# A nanobody against a DUF465 domain-containing protein

The target was a DUF465 domain-containing protein from Pseudomonadota.

Target sequence: MQTEHLDHALEQEFAGHGQTIHNLKVSDPAFKSLLELNHQIWREIHNIENGVTAASDDYLTALRKQRLSILDDVARHISAAEQ

Starting nanobody, numbered sequentially along the chain: QVQLVESGGGSVQAGGSLRLSCAASGNISNYRYAGWFRQAPGKEREGVAALIIGTDYAYYADSVKGRFTVSLDNAKNTVYLQMNSLKPEDTALYYCAAARSWYGENRPTPDDVDYWGQGTQVTVSA

This is the structural model for those sequences.
Amino acid sequence: MQTEHLDHALEQEFAGHGQTIHNLKVSDPAFKSLLELNHQIWREIHNIENGVTAASDDYLTALRKQRLSILDDVARHISAAEQ
Amino acid sequence: QVQLVESGGGSVQAGGSLRLSCAASGNISNYRYAGWFRQAPGKEREGVAALIIGTDYAYYADSVKGRFTVSLDNAKNTVYLQMNSLKPEDTALYYCAAARSWYGENRPTPDDVDYWGQGTQVTVSA
């Protein structure tokens, strides 16, 4: 259930690239690791935003920055695979 | 996986400075945290400084705040610890550390760490 929500959220971030994402998940362990890190960070952010976990605003900002850095790496992998 | 190799340790008189380096053999950006721990003889290993990778958010132990700065050079895949105004109580074996697992915004503990360096000795003379 959580995995389906995260897959859906990732597909929103990279709409139109689903086949490339699928192919990379299967063939590229480094890409798969980036997706796993994105999942962990997204879940932590989600828990803070919904009040499940208490955290400072500075920490939440840092997690959002970290996730964006990982999504930039994901974007670079997708772009490389589609060239 | 990641191999971590520290350098820059040595002996210095109180008030001096040292910069520790930690070269990572793998991509450190695949981890959430990188930082430094230390262990003095007869004491438990303690977190000194930790950086959330990709950000400027860093934890520092109270005993080193304002004197130590942790940083990451992504291009060199290297974590640094700049140590200024060194005191004899900073004498310890310093370990580079990296973690994939979440450990929140609290002081990192050794149990949170996935990869350790071999350690570099820092000795501060009175």

All structures and binding changes described here were computed for each variant, and none was measured.

## CDR2 and CDR3

The first variant was I52→V/R100→T. In the starting nanobody, I52 of CDR2 lay against the target's Y59 and Q66, and R100 of CDR3 formed a salt bridge with the target's E36. Predicted binding resembled that of the starting design, which remained the current lead. V52 retained only the Q66 contact, T100 rested on the target's L37, and the binder's T55 lost touch with K65. The salt bridge seemed dispensable, though the new nonpolar contact may have offset its loss.

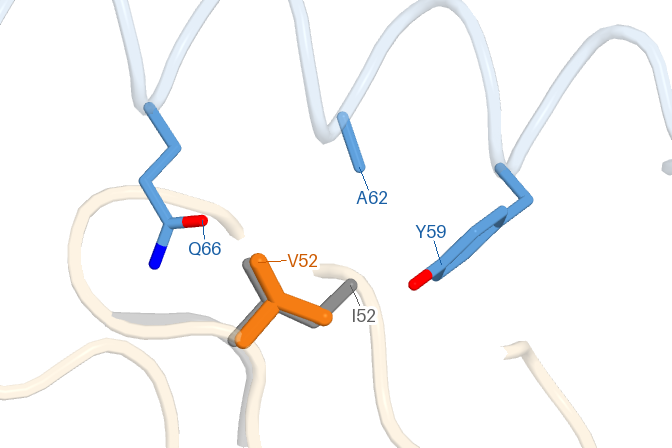
I52→V beside the target's Y59, A62 and Q66, with the old side chain in gray, the new one in orange and target residues in blue. The close-ups each come from a single predicted structure, whose polar contacts are dashed; the text counts only contacts that most of the models share.

In I53→S/E105→F, the binder's I53 had made a backbone hydrogen bond to the target's Q66, while E105 had hydrogen-bonded to the target's S56, backbone included, and leaned on Y59. The pair was a large predicted loss for binding, and no reliable complex emerged. Phenylalanine cannot reproduce glutamate's hydrogen bonds, but the smaller side chain at 53 could equally have unsettled CDR2.

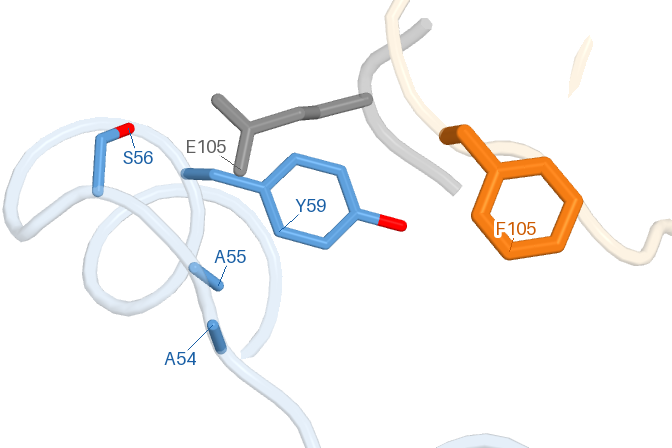
E105→F, overlaid on the lead's pose, near the target's A55, S56 and Y59.

T55→I/Y57→D altered CDR2 where it met a target helix, T55 at A62, K65 and Q66, and Y57 at D58, Y59 and A62. The change hurt predicted binding badly, leaving the nanobody's placement uncertain. Aspartate would remove a broad ring and bring negative charge near the target's D58, although isoleucine may have contributed too.

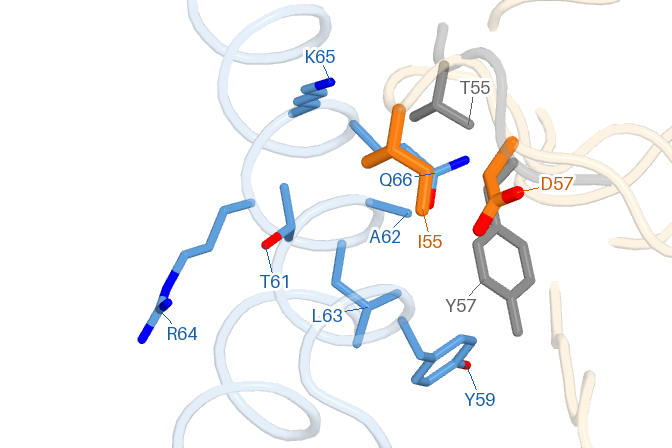
T55→I/Y57→D, overlaid on the lead's pose, with the target's Y59, A62, K65 and Q66.

## Around the target's E44 and Q66

R32→L/W102→A replaced residues that converged on the target's E44. R32, in CDR1, formed a salt bridge with it, touched I41 and made a backbone hydrogen bond to Q66. W102, in CDR3, packed against E44 and hydrogen-bonded to it and to Y59. One would expect this variant to bind far more weakly than the current lead. L32 kept the backbone bond and touched I41 and Q66, and A102 still reached E44. The side-chain polar interactions were gone, which probably explained the drop.

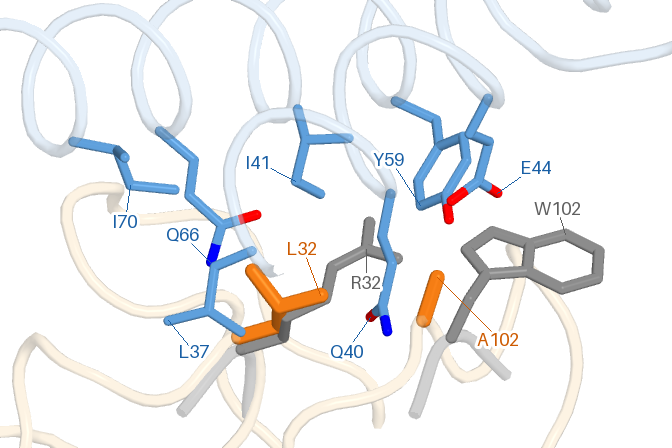
R32→L/W102→A among the target's I41, E44, Y59 and Q66.

R32→N changed only the arginine that spanned the target's I41, E44 and Q66. Modelled binding trailed far behind that of the current lead, with no dependable binding orientation. Asparagine is polar but short and neutral, so reach and positive charge were probably what mattered.

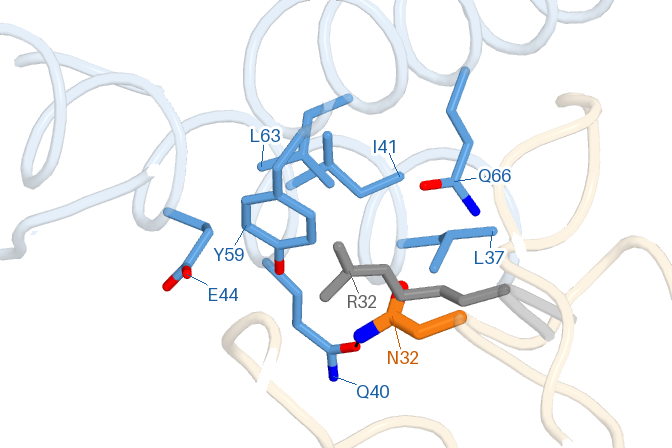
R32→N with the target's I41, E44 and Q66.

T55→R/E105→D put a long, positive side chain where threonine had met the target's A62, K65 and Q66, and shortened the acid bonded to the target's S56. This was a severe loss for predicted binding, and the complex could not be placed with confidence. Arginine might crowd the helix or repel K65, and aspartate might fall short of S56. The two effects could not be separated.

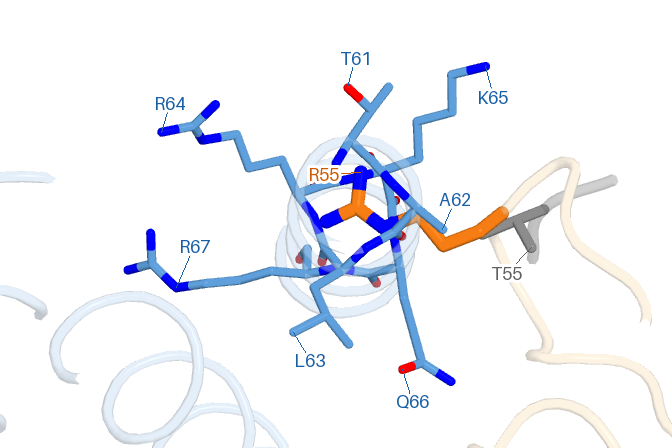
T55→R, overlaid on the lead's pose, beside the target's A62, K65 and Q66.

## The target's D58–A62 patch

In Y31→F/Y57→P, the binder's Y31 had only grazed the target's L37 and Q66, whereas Y57 had covered D58, Y59 and A62. The change sharply hurt predicted binding and gave no trustworthy pose. Proline was the likelier culprit, since it both removes the aromatic surface and constrains the backbone, but it was not tested alone.

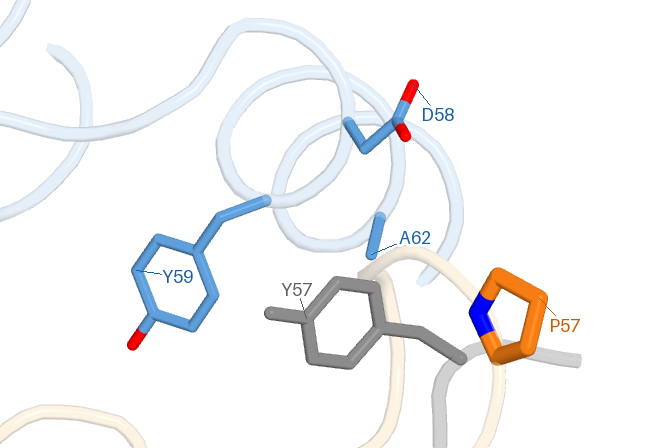
Y57→P, overlaid on the lead's pose, facing the target's D58, Y59 and A62.

N30→S/Y57→H offered the same patch a smaller ring and trimmed a CDR1 residue that brushed the target's L34 and L37. This variant would be expected to bind much more weakly than the current lead, and its docking was uncertain. Histidine may be too small or polar to replace tyrosine here, though serine could share the responsibility.

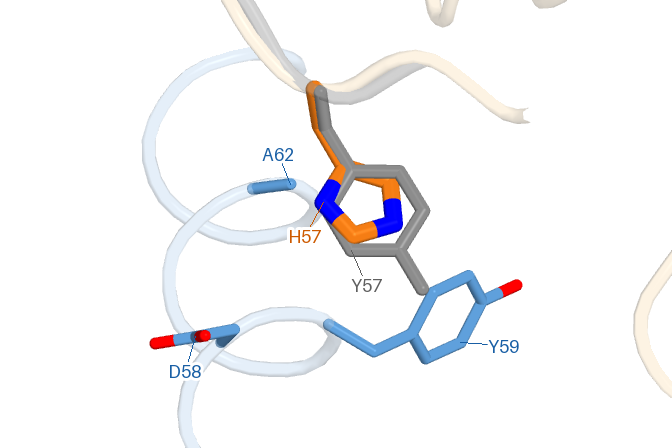
Y57→H, overlaid on the lead's pose, facing the target's D58, Y59 and A62.

Y57→G simply removed the side chain covering the target's D58, Y59 and A62. Predicted binding fell far below that of the current lead, again without a settled pose. This isolated position 57 and suggested that its ring supplied important packing, although glycine may also have loosened the loop.

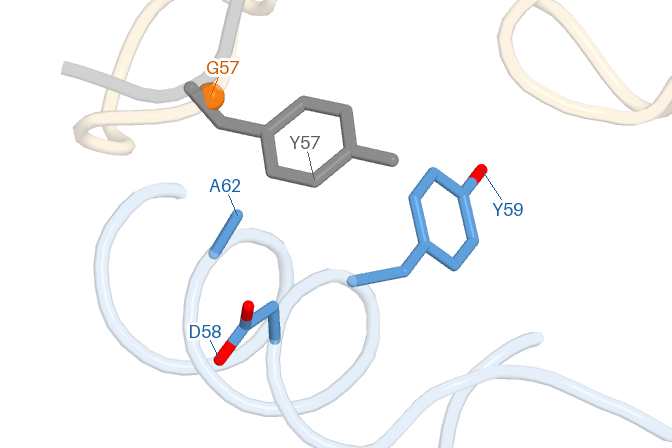
Y57→G, overlaid on the lead's pose, with the target's D58, Y59 and A62.

## Across the two target helices and the S56 loop

R32→L, this time with W102 intact, removed the arginine that touched the target's I41 and paired with E44. It was a large computed loss for binding, and no convincing complex formed. Hydrophobic bulk apparently could not replace the charge pair. Why leucine had yielded a defined pose alongside A102, but not alone, was unclear.

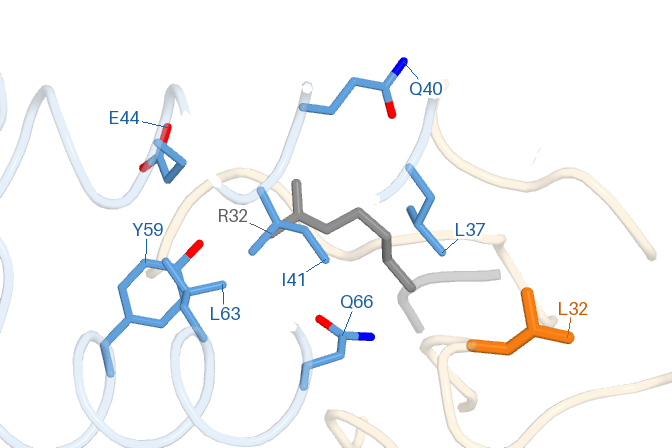
R32→L beside the target's I41, E44 and Q66.

T55→E introduced an acid where threonine had nestled against the target's A62, K65 and Q66. The change hurt predicted binding greatly and left the orientation unresolved, even with K65 nearby as a possible partner. Together with the isoleucine and arginine variants, this suggested that the site had little room for larger side chains of any charge.

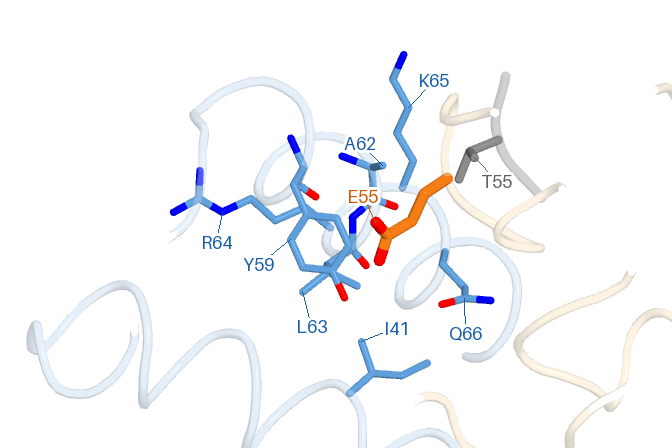
T55→E, overlaid on the lead's pose, near the target's A62, K65 and Q66.

R100→S/E105→P replaced the CDR3 residues that engaged the target's E36 and S56, respectively. One would expect this variant to bind more weakly than the current lead. S100 made only glancing contact with the target's L37 and Q40, while P105 sat against its T53 and Y59. Since an earlier variant had tolerated losing R100, the missing S56 hydrogen bonds were the more plausible cause.

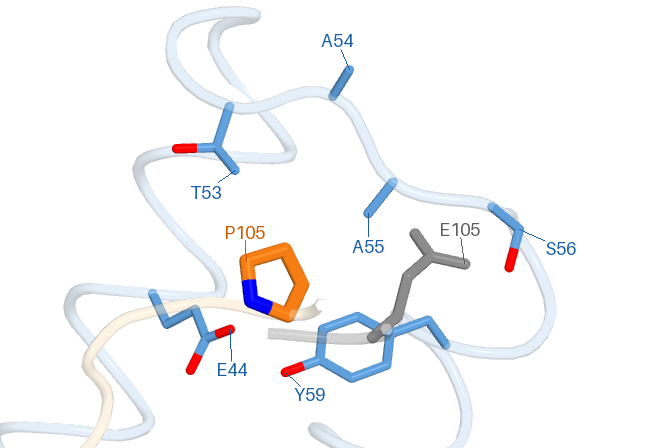
E105→P near the target's T53, S56 and Y59.

## CDR1 and its neighbours

Y33→W enlarged a CDR1 residue that hydrogen-bonded to the target's Y59. Predicted binding surpassed that of the starting design, and this variant became the current lead. W33 made no persistent contact with the target, so its own contacts did not explain the gain. It may have acted through its neighbours: R32 now also touched the target's L37 and gained hydrogen bonds to Q40 and Q66, while W102 also engaged Q40.

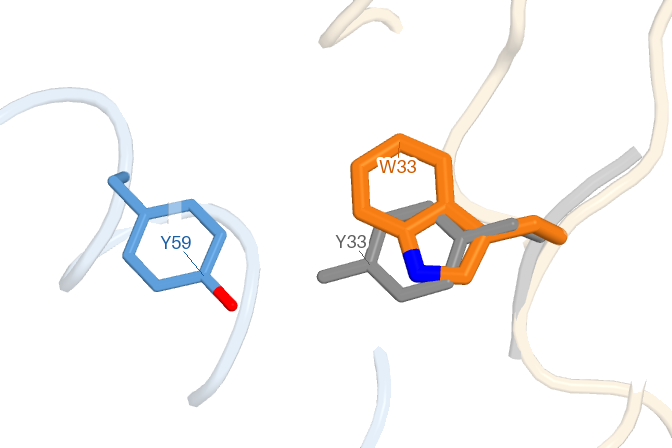
Y33→W beside the target's Y59.

R32→L was then made on the W33 background, where the arginine reached the target's L37, Q40, I41, E44 and Q66. It was a predicted loss for binding. Leucine kept only the I41 packing and the backbone bond to Q66. The drop was milder than before, but again pointed to the value of arginine's charged, hydrogen-bonding tip.

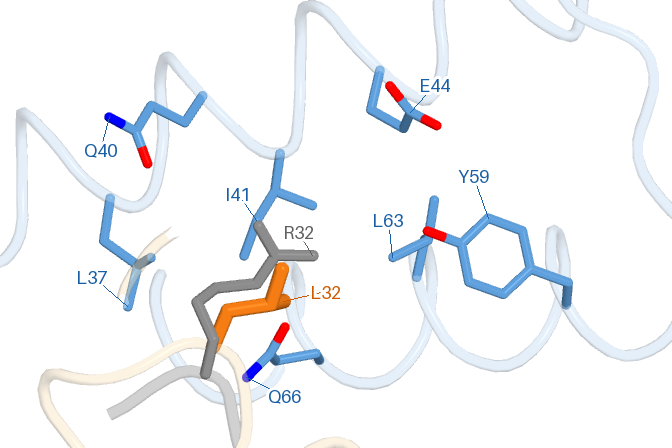
R32→L among the target's L37, Q40, I41, E44 and Q66.

N30→K lengthened and charged the binder residue that skimmed the target's L34 and L37. The change hurt modelled binding and was not kept. K30 did pack against L34, but found no salt bridge. An unpaired charge may have been a poor fit beside these leucines.

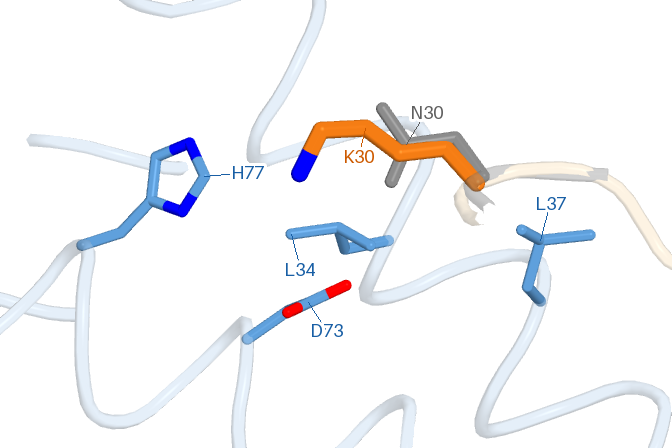
N30→K with the target's L34, L37 and D73.

R32→N/W102→V shortened both the arginine paired with the target's E44 and the tryptophan that packed against and hydrogen-bonded to Q40 and E44. Weaker binding than the current lead's would be expected of this variant. N32 held only the target's Q66, through hydrogen bonds, and V102 lay against Q40, I41 and E44. Neither offered E44 a polar partner, which likely accounted for the decline.

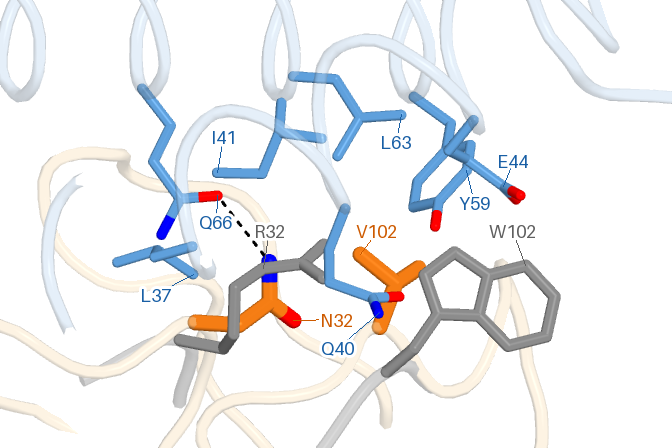
R32→N/W102→V among the target's Q40, I41, E44 and Q66.

Y31→F/R32→N removed the hydroxyl from a tyrosine lightly touching the target's L37 and Q66, along with the arginine's bridge to E44. Computed binding trailed far behind that of the current lead. F31 just reached Q66, and N32 retained only its backbone bond to that residue. Losing arginine was probably the main cost, though a contribution from F31 could not be excluded.

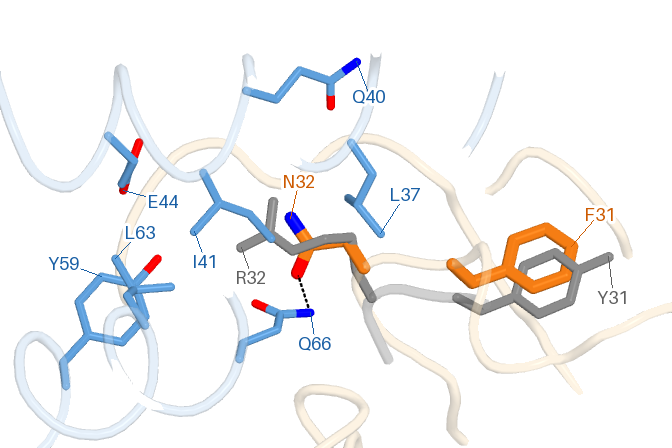
Y31→F/R32→N with the target's L37, E44 and Q66.

## The near end of CDR1

I28→L/S29→R changed two binder residues that had no lasting contact with the target. The pair was a predicted gain for binding and was carried forward with W33 as the current lead. L28 still made no steady contact, but R29 formed a salt bridge with the target's D73, despite lying near the positively charged R76. Extending the interface along that helix plausibly outweighed the repulsion, although L28 may also have helped shape the loop.

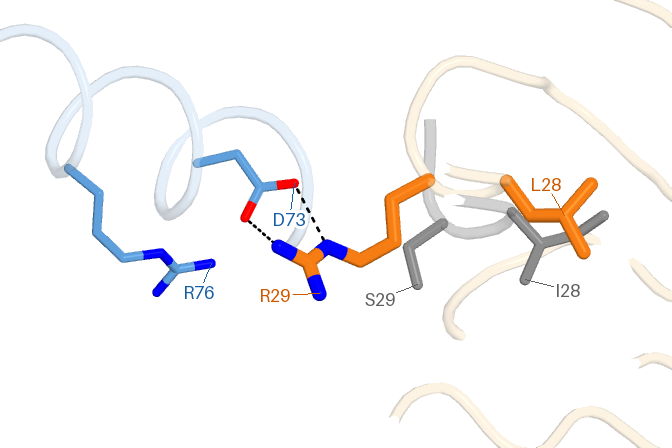
I28→L/S29→R near the target's D73 and R76.

N30→L/W102→V came next. In the current lead, N30 brushed the target's A30, S33, L34 and L37, and W102 stacked against and hydrogen-bonded to Y59. The change helped predicted binding, and both substitutions were kept. L30 settled against the target's A30 and L34, while V102 only grazed Q40, E44 and Y59. The binder's R100 lost its hydrogen bond and packing with S33, and G104 lost a backbone bond to Y59. An uncharged, hydrophobic fit at position 30 was the likeliest benefit, consistent with the lysine result, but neither change was tested alone.

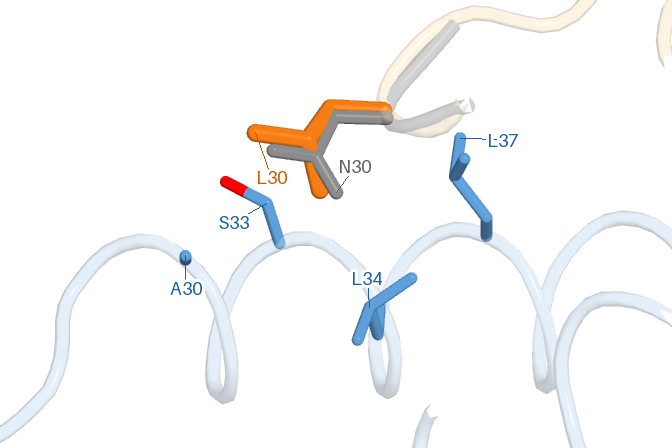
N30→L against the target's A30, S33, L34 and L37.

## What the target wants from a binder

The best design overall carried I28→L/S29→R/N30→L/Y33→W/W102→V. Its interface was confidently modelled, and its predicted binding was far better than that of the starting nanobody.

Final sequence: QVQLVESGGGSVQAGGSLRLSCAASGNLRLYRWAGWFRQAPGKEREGVAALIIGTDYAYYADSVKGRFTVSLDNAKNTVYLQMNSLKPEDTALYYCAAARSVYGENRPTPDDVDYWGQGTQVTVSA

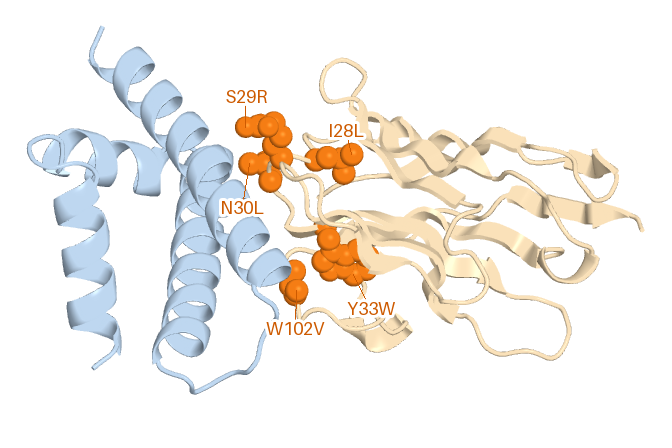
The whole final complex, with the target in pale blue, the binder in pale orange and side chains that differ from the start as orange spheres.

The predictions favored a binder that spanned both target helices, with arginine at position 32. In the final complex it paired with the target's E44, hydrogen-bonded to Q40 and Q66, and packed against L37 and I41. Around it, they favored tryptophan at binder position 33, probably for indirect support, a hydrophobic residue at 30 for the target's A30 and L34, and arginine at 29, which reached D73 and also hydrogen-bonded to S69. The evidence for L30 and R29 came from paired changes.

In CDR2, the predictions favored a compact threonine at 55 against the target's A62, K65 and Q66, and tyrosine at 57 over D58, Y59 and A62. I53, with its backbone bond to Q66, and CDR3's E105, bonded to the target's S56, also looked worth keeping, though neither was varied alone. Binder positions 52, 100 and 102 appeared more forgiving, each accepting a smaller residue in at least one combination.

The predictions argued against a shorter, neutral residue at binder position 32, lysine at 30, a larger side chain at 55, and giving up the tyrosine at 57.